The target is an Hpt domain-containing protein from Devosia sp.

Target sequence: MVSQVLRKSEKTEERPAQRPIDMVHLSRQSLGDPGLEEEILRMFDQLAAAYVGRLRGAVKDDDTLLSLHSLKGASAGVGARAIASLTSEAEAEFRLEGKLSGERLADISMAVEEVRTYISELLGD

Starting nanobody, numbered sequentially along the chain: QVQLQESGGGLVQAGGSLRLSCAASGTISYNEIMGWYRQAPGKEREFVATIDYAGIAIYADSVKGRFTISRDNAKNTVYLQMNSLKPEDTAVYYCAVLSGDSDDGYHFTLYWGQGTQVTVSS

In silico complex, binder last:
Amino acid sequence: MVSQVLRKSEKTEERPAQRPIDMVHLSRQSLGDPGLEEEILRMFDQLAAAYVGRLRGAVKDDDTLLSLHSLKGASAGVGARAIASLTSEAEAEFRLEGKLSGERLADISMAVEEVRTYISELLGD
Amino acid sequence: QVQLQESGGGLVQAGGSLRLSCAASGTISYNEIMGWYRQAPGKEREFVATIDYAGIAIYADSVKGRFTISRDNAKNTVYLQMNSLKPEDTAVYYCAVLSGDSDDGYHFTLYWGQGTQVTVSS
């Protein structure tokens, strides 16, 4: 979902390619400070990798739930909406069925890698 | 709306310790991640540590083994215990809280404190 901050009465056709991170949302969270935006993105890159790693190695149900919940919150905060949606669905299913399917984990992992690649390219790494 | 109040900064000699606190007040809905960032003079703000509401902590490499983040959920307060302080730890330390503030499932807000100064003298 792309948030539009445009003139109130115009119907505009500008529709850039969807990005893995909602940069309008991120700019609002960082008060428009590009240096802070960069630090938030670097934080998310570290957190997302750590949480996916924990999901892959989780043995206990509590570890799985904590990792899903944390990845969901961090993703929502930076505007990584696909990850937030996938982790929310996985968390709900885990609470109901007690397992995280390999398909769910693969989908989450792919979405995280897409965002991490985007961050790496944006920051010139 | 969430308001953050930091405390515990000050002047300390290298090798010393400080404990920062940040109390969150106001309406906090769910899915909180609390943390600390810092900004040294002439540098950009950088990540220090975060902790989710269930206690999973993530640290920047530069502080691992020296800093410990913790939280008291009953008080909505996050702490940063800083040991073995170095002059390069000198910065303004900012509390940050990621909180859900609507029931749509995708609307989260990141709140910032005003910062507390930590100065480590050699």

Nothing here is measured in an experiment: all structures and effects on binding are computational predictions.

## Variant 1: Y53F, I56T, I58K

Together, the CDR2 replacements Y53F, I56T and I58K are predicted to diminish binding. In the starting binder, Y53 has no consistent partner, while I56 rests against target R54 and I58 against target L47. The variant cannot be placed on the target with confidence, so its contacts are unknown. Trading two hydrophobic side chains for polar ones is a plausible cause, though no replacement is isolated. The parent sequence, meaning the best design so far, remains the starting one.

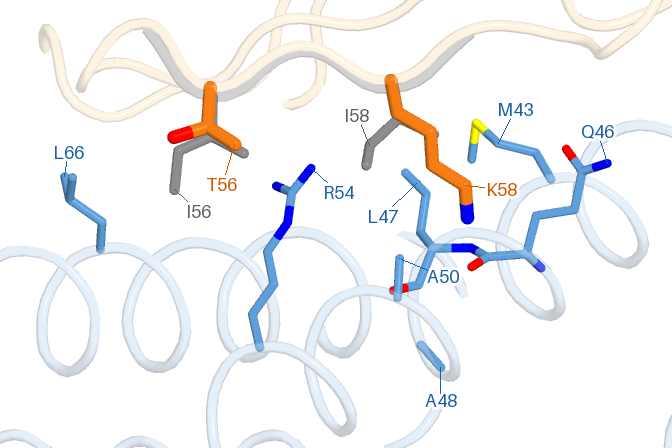
I58K and I56T, overlaid on the earlier pose near target L47 and R54, with old side chains gray, new ones orange and target residues blue. Only one of the repeated predictions is pictured each time, with dashes for its possible hydrogen bonds; some don't hold up in repeat predictions, and the text doesn't count them.

## Variant 2: F108D

F108D, in CDR3, is predicted to boost binding. The phenylalanine lies against target A76, whereas the aspartate only grazes target Q29. However, the binder shifts: its Y37 meets target I40, its F47 makes a backbone hydrogen bond to target E39, and its T109 hydrogen-bonds to target H25. The benefit probably comes from this new seating more than from the aspartate's own contact. F108D is carried forward.

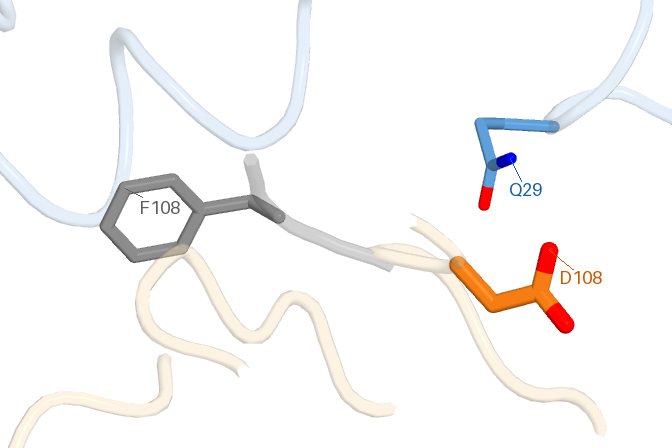
F108D beside target Q29, with the old binder overlaid on the new pose.

## Variant 3: I56L

The CDR2 replacement I56L comes out ahead in the prediction. Isoleucine touches target Y51 and R54; leucine keeps both and adds target L47 and A50. Elsewhere, binder L98 reaches target V78. Leucine is the same size as isoleucine but branches farther from the backbone, which seems to fit this helical surface better. L56 joins the parent sequence.

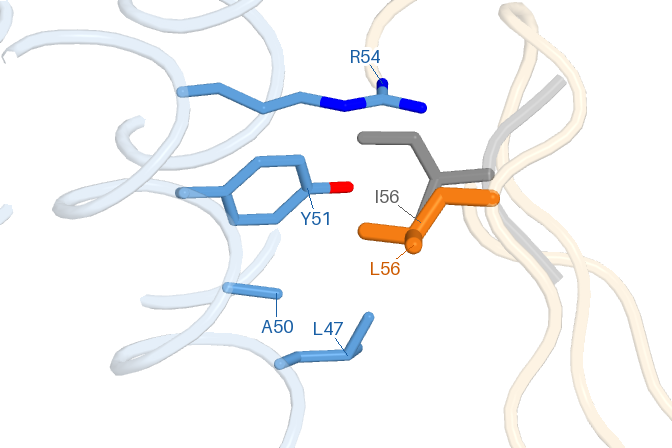
I56L with target L47, A50, Y51 and R54.

## Variant 4: G100I

G100I, in CDR3, brings a large predicted loss. The glycine skims target G73, A76 and G77, while isoleucine presses on G73. Three contacts vanish elsewhere: binder Y30 with target R95, binder I33 with target L47, and binder L98 with target V78. A branched side chain so close to the helix may prop the surfaces apart. Glycine stays.

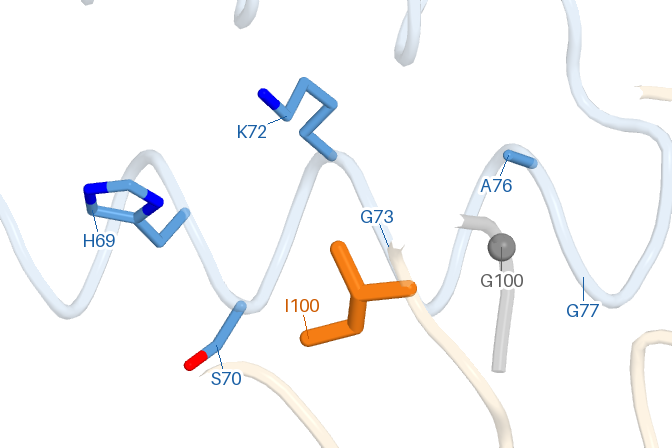
G100I with target G73, A76, G77 and their neighbours.

## Variant 5: Y30F, I58L, L98M, G100A

Combining Y30F, I58L, L98M and G100A across the three CDRs is expected to hurt. Lacking the hydroxyl, binder F30 loses the hydrogen bond to target R95, and it also leaves target L66. Binder M98 keeps target G77 but loses V78, while binder L58 and A100 behave much like their predecessors. The salt bridge from binder D103 to target R81 also goes. The cost cannot be assigned to one replacement, and none is kept.

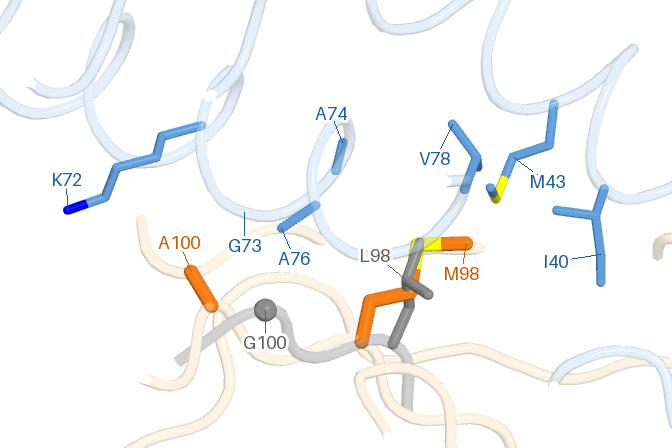
L98M and G100A near target G73, A74, A76 and V78.

## Variant 6: T109Y

With T109Y in CDR3, the nanobody is less likely to bind, by the model. Threonine hydrogen-bonds to target H25 and the backbone of target G77. Tyrosine still touches both, adds target A76 and keeps the backbone bond to target Q29, but those first two hydrogen bonds disappear, as does the salt bridge to target R81. Its hydroxyl probably sits too far out to substitute in this pose. The parent sequence is unchanged.

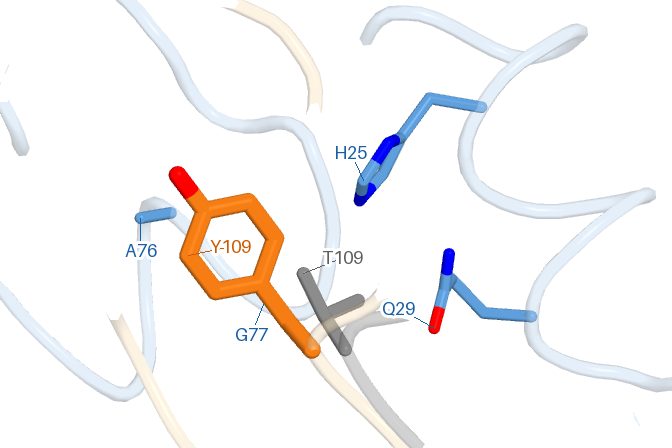
T109Y with target H25, Q29, A76 and G77.

## Variant 7: L56Y

L56Y is predicted to diminish binding sharply. In CDR2, leucine spans target L47, A50, Y51 and R54, but tyrosine retains only A50 and R54. Binder L98 also loses target V78. The larger residue thus reaches less of the patch, suggesting that a rigid ring cannot settle where the compact leucine does. L56 remains.

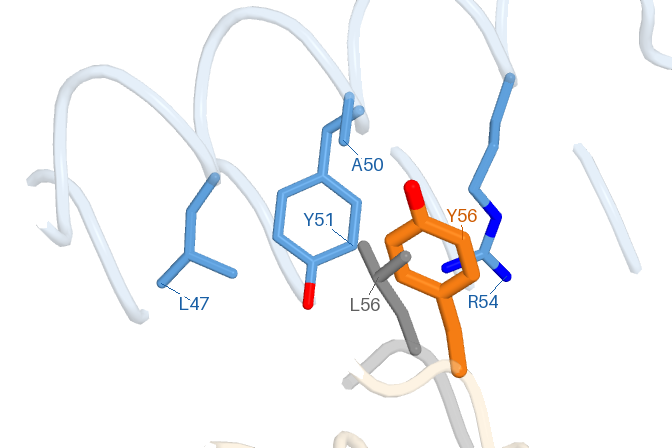
L56Y against target L47, A50, Y51 and R54.

## Variant 8: N31D, Y53W, G105Y

N31D, Y53W and G105Y, one in each CDR, leave predicted binding about level. Binder D31 adds a hydrogen bond to target H69, binder W53 firms up a faint contact with target L66, and binder Y105 leans on target R81. Meanwhile, binder D103 loses its salt bridge to that arginine. Gains and losses may cancel, or these contacts may matter little. The set is not adopted.

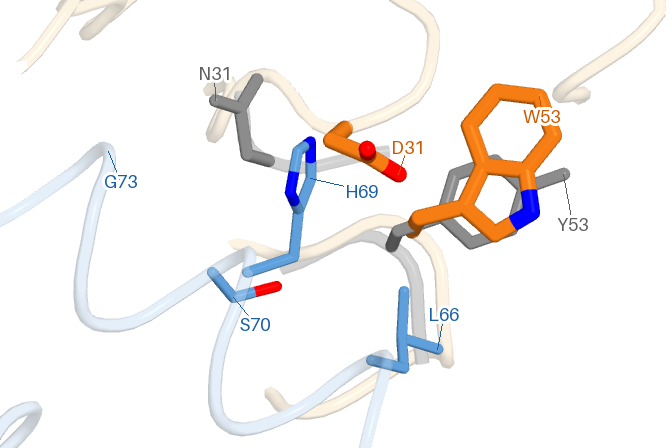
N31D and Y53W near target L66, H69, S70 and G73.

## Variant 9: E32N, D108Y, T109Y, L110F

E32N in CDR1, with D108Y, T109Y and L110F in CDR3, gives a predicted gain. The pose shifts. Binder F110 preserves the backbone hydrogen bond to target Q29 and extends to the hydrophobic target residues I40, M43 and V78. Binder Y108 covers target G73 and A76, whose small size leaves room for a ring. Binder Y109 rests on target Q29, and binder N31 gains a hydrogen bond to the backbone of target H69. Binder position 32 has no regular partner before or after.

T109Y alone is a predicted loss, so here it is either outweighed or better suited to the new pose. The reach of F110 is an attractive explanation, but it is not tested separately. All four replacements enter the parent sequence.

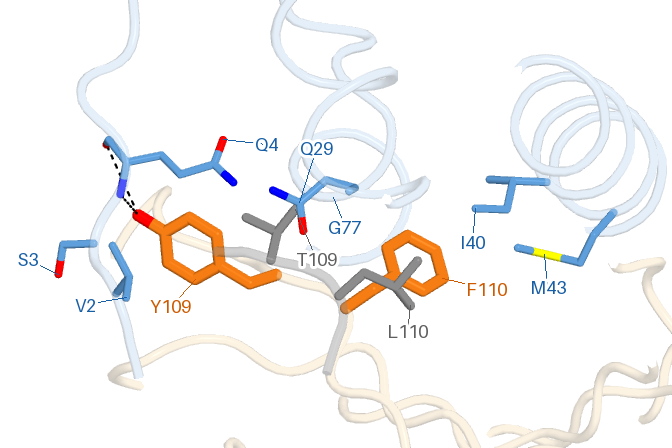
L110F and T109Y with target residues including Q29, I40, M43 and G77.

## Variant 10: Y108F

Y108F falls behind in the prediction. Both rings cover target G73 and A76, yet binder Y30 loses target L66, and binder D52 loses a salt bridge to target R54. The local contacts do not explain why the hydroxyl matters, although it may influence how the binder sits. Y108 is retained.

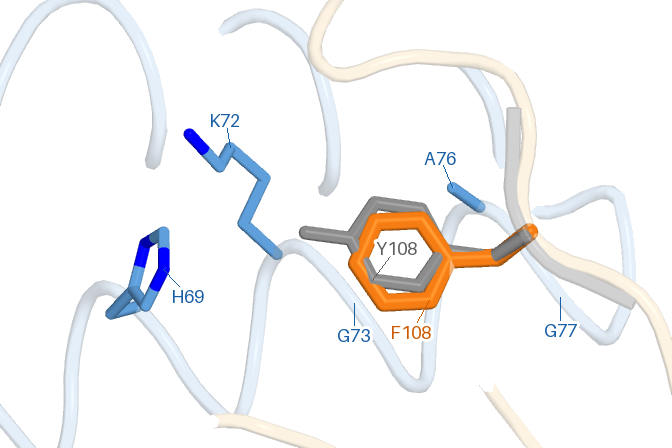
Y108F near target H69, K72, G73, A76 and G77.

## Variant 11: I33L, A54S, Y106P

I33L, A54S and Y106P together are expected to help. In CDR1, L33 exchanges target A74 for the larger hydrophobic side chains of target M43 and L47. In CDR2, S54 stays against target L66 and adds a hydrogen bond to target R54, which loses its salt bridge with binder D52. In CDR3, P106 gives up the tyrosine's contacts with target A84, S85 and S88 and only brushes A76. Better central packing and the new hydrogen bond may outweigh these losses, but the contributions cannot be separated. All three are carried forward.

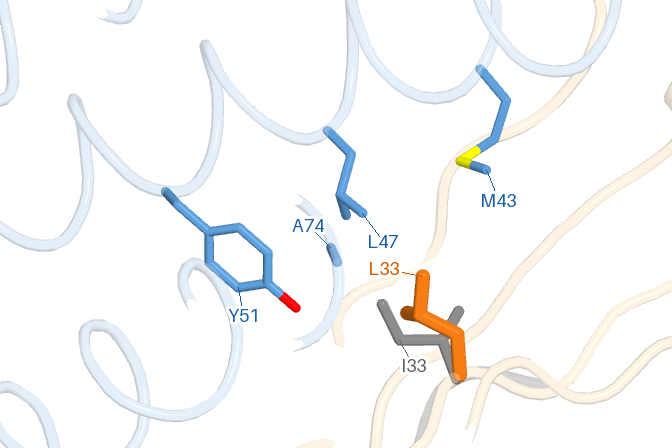
I33L among target M43, L47, Y51 and A74.

## Variant 12: Y30L, N31S, I58W, D103E

The model makes a variant with Y30L, N31S, I58W and D103E less likely to bind. Binder W58 reaches target A50 and Y51 just as binder L56 loses them, so the tryptophan may be displacing its own neighbour. Around target H69, binder L30 loses contact, E103 loses a backbone hydrogen bond, and S31 preserves the asparagine's interactions. Several replacements could share the cost, and the parent sequence stands.

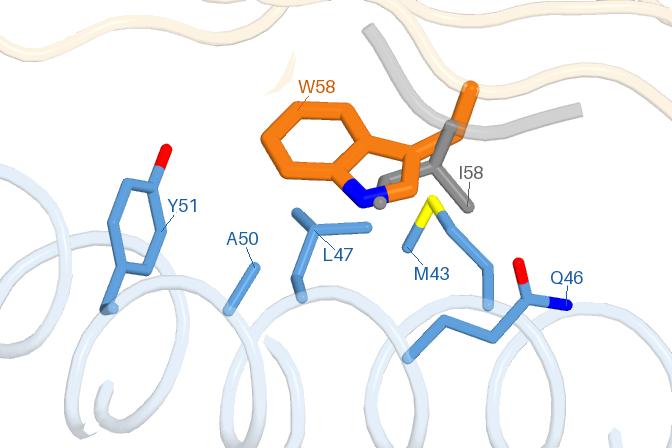
I58W with target M43, Q46, L47, A50 and Y51.

## Variant 13: I58R

I58R is expected to hurt considerably. This CDR2 isoleucine sits against target Q46 and L47, which arginine hardly reaches, and binder L56 also loses target A50. A long, charged side chain is probably a poor cover for the hydrophobic L47. Lysine, leucine and tryptophan here also occur in predicted losses, though always alongside other replacements. I58 stays.

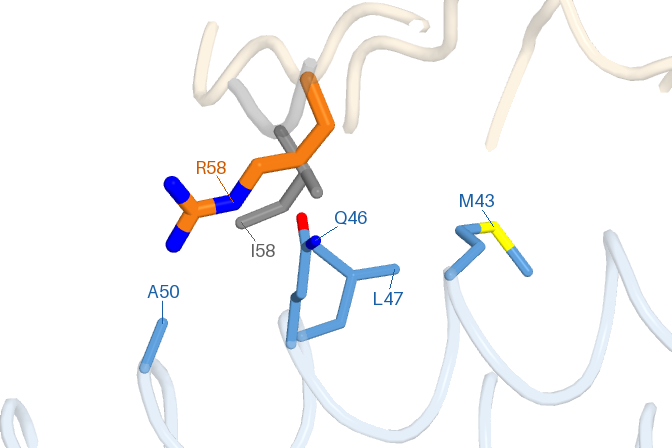
I58R beside target M43, Q46, L47 and A50.

## Variant 14: Y30L

On its own, Y30L makes little difference to predicted binding. The CDR1 tyrosine touches target L66 and H69, while leucine finds no lasting partner. Those contacts therefore appear dispensable, which points to the other replacements, or their combination, as the source of the loss in variant 12. The parent sequence keeps Y30.

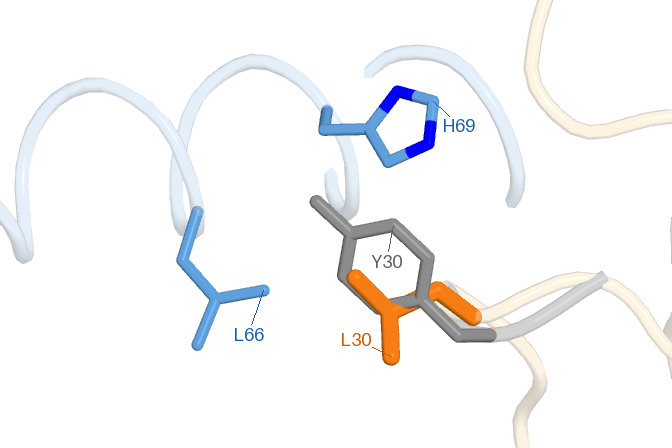
Y30L with target L66 and H69.

## Variant 15: L56Y, D104N, Y108W, Y109L

L56Y, D104N, Y108W and Y109L come out far behind in the prediction. Binder Y56 again loses target Y51. In CDR3, W108 still covers target G73 and A76, L109 loosens the contact with target Q29, and N104 remains at the fringe of target K72. Binder F110 also loses target V78. L56Y is the leading suspect, given its effect alone in variant 7, but the others may contribute. None is retained.

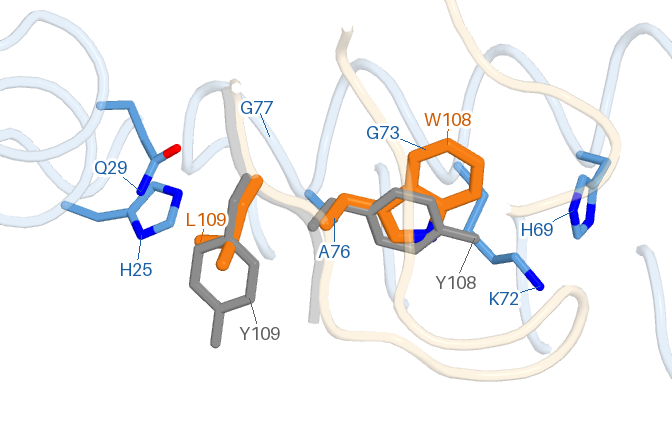
Y108W and Y109L near target H25, Q29, G73 and A76.

## Variant 16: S54F, Y59W, L98Y

S54F and Y59W in CDR2, with L98Y in CDR3, produce a large predicted loss. Binder Y98 gains hydrogen bonds to the backbone of target G73 and G77, but binder Y109 leaves target Q29 and binder F110 leaves target V78. Binder F54 cannot make serine's hydrogen bond to target R54, and binder position 59 stays marginal. The added bulk may disturb the surrounding fit more than the new bonds repay. The parent sequence is unchanged.

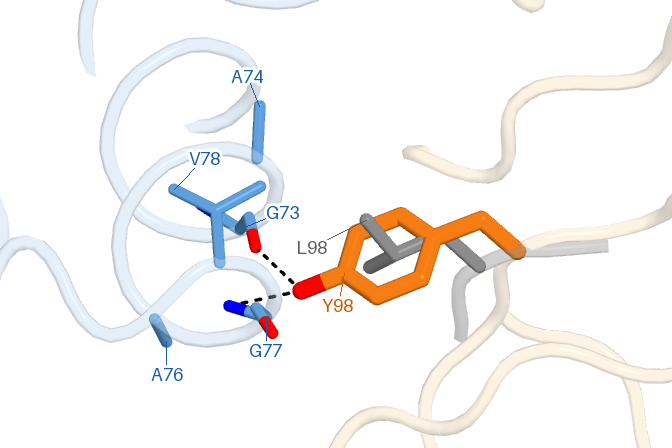
L98Y with target G73, A74, A76, G77 and V78.

## Variant 17: N31I, S99V, D103P

The prediction is essentially unchanged by N31I, S99V and D103P. In CDR1, I31 loses the asparagine's hold on target H69, but neighbouring N32 now touches target G73 and hydrogen-bonds to the backbone of target S70, perhaps compensating. In CDR3, P103 keeps the backbone bond to target H69, and position 99 still has no consistent contact. These replacements are left behind.

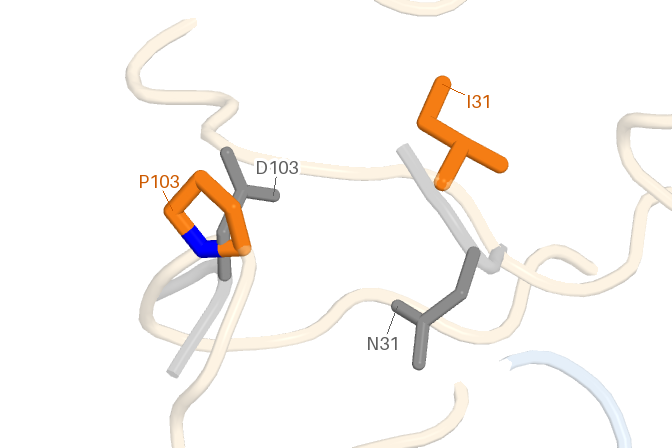
N31I and D103P, with the old binder overlaid on the new pose and no target residue near enough to draw.

## Variant 18: D52L

D52L, in CDR2, is predicted to diminish binding greatly. Aspartate hydrogen-bonds to target Y51, whereas leucine simply lies against target L47 and Y51. Binder S54 also loses its hydrogen bond to target R54, and binder L56 loses target A50. The aspartate seems to organize a small polar network that extra hydrophobic contact cannot replace. D52 is kept.

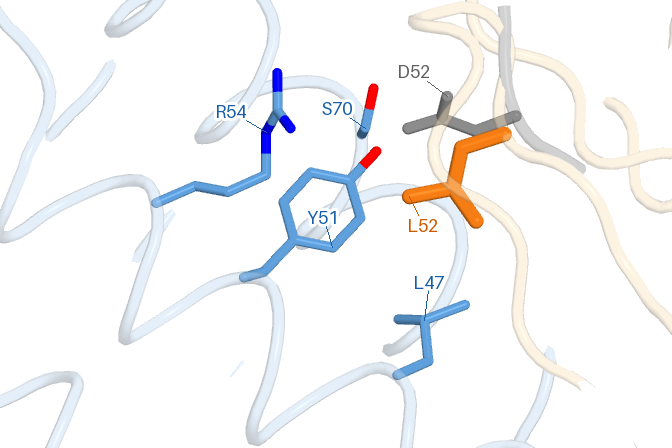
D52L among target L47, Y51, R54 and S70.

## The resulting design

Variant 11 is the best design overall, far ahead of the start in the prediction and with a confidently modelled interface. It carries E32N, I33L, A54S, I56L, Y106P, F108Y, T109Y and L110F.

Final sequence: QVQLQESGGGLVQAGGSLRLSCAASGTISYNNLMGWYRQAPGKEREFVATIDYSGLAIYADSVKGRFTISRDNAKNTVYLQMNSLKPEDTAVYYCAVLSGDSDDGPHYYFYWGQGTQVTVSS

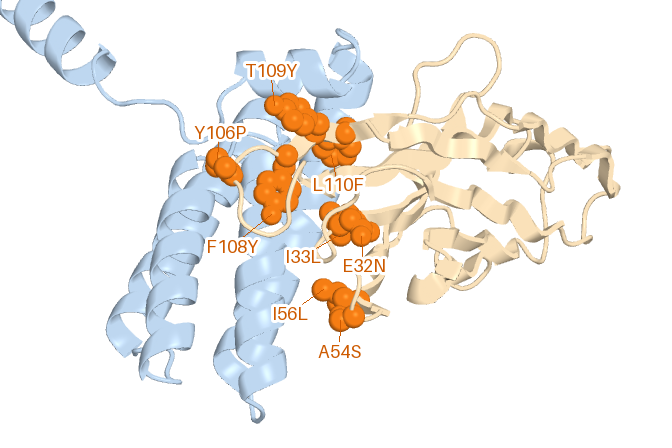
The final complex, with the target pale blue, the binder pale orange and side chains that differ from the start as orange spheres.

## What this target wants from a binder

Along the target helix bearing M43, L47, A50 and Y51, the predictions favor compact aliphatic side chains: leucine at binder positions 33 and 56, and isoleucine at 58. Beside them, they favor short polar residues, with binder D52 bonding to target Y51 and binder S54 to target R54. Single replacements support the choices at 52, 56 and 58, while those at 33 and 54 rest on combinations.

In CDR3, the favored arrangement has tyrosine at 108 over target G73 and A76, leucine at 98 against target A74 and G77, and glycine at 100. Binder F110 links target Q29 with I40 and V78, though its contribution is not isolated. The framework takes part too: binder Y37, R45, F47 and W112, none of them varied, cover the region around target L36, E39, I40 and M43. Binder positions 30 and 31 appear more tolerant.

The predictions argue against isoleucine at binder position 100, tyrosine at 56, arginine at 58 and leucine at 52, and against removing the hydroxyl of Y108. More broadly, they favor side chains that suit the whole pose, since a new local contact often comes with lost contacts elsewhere.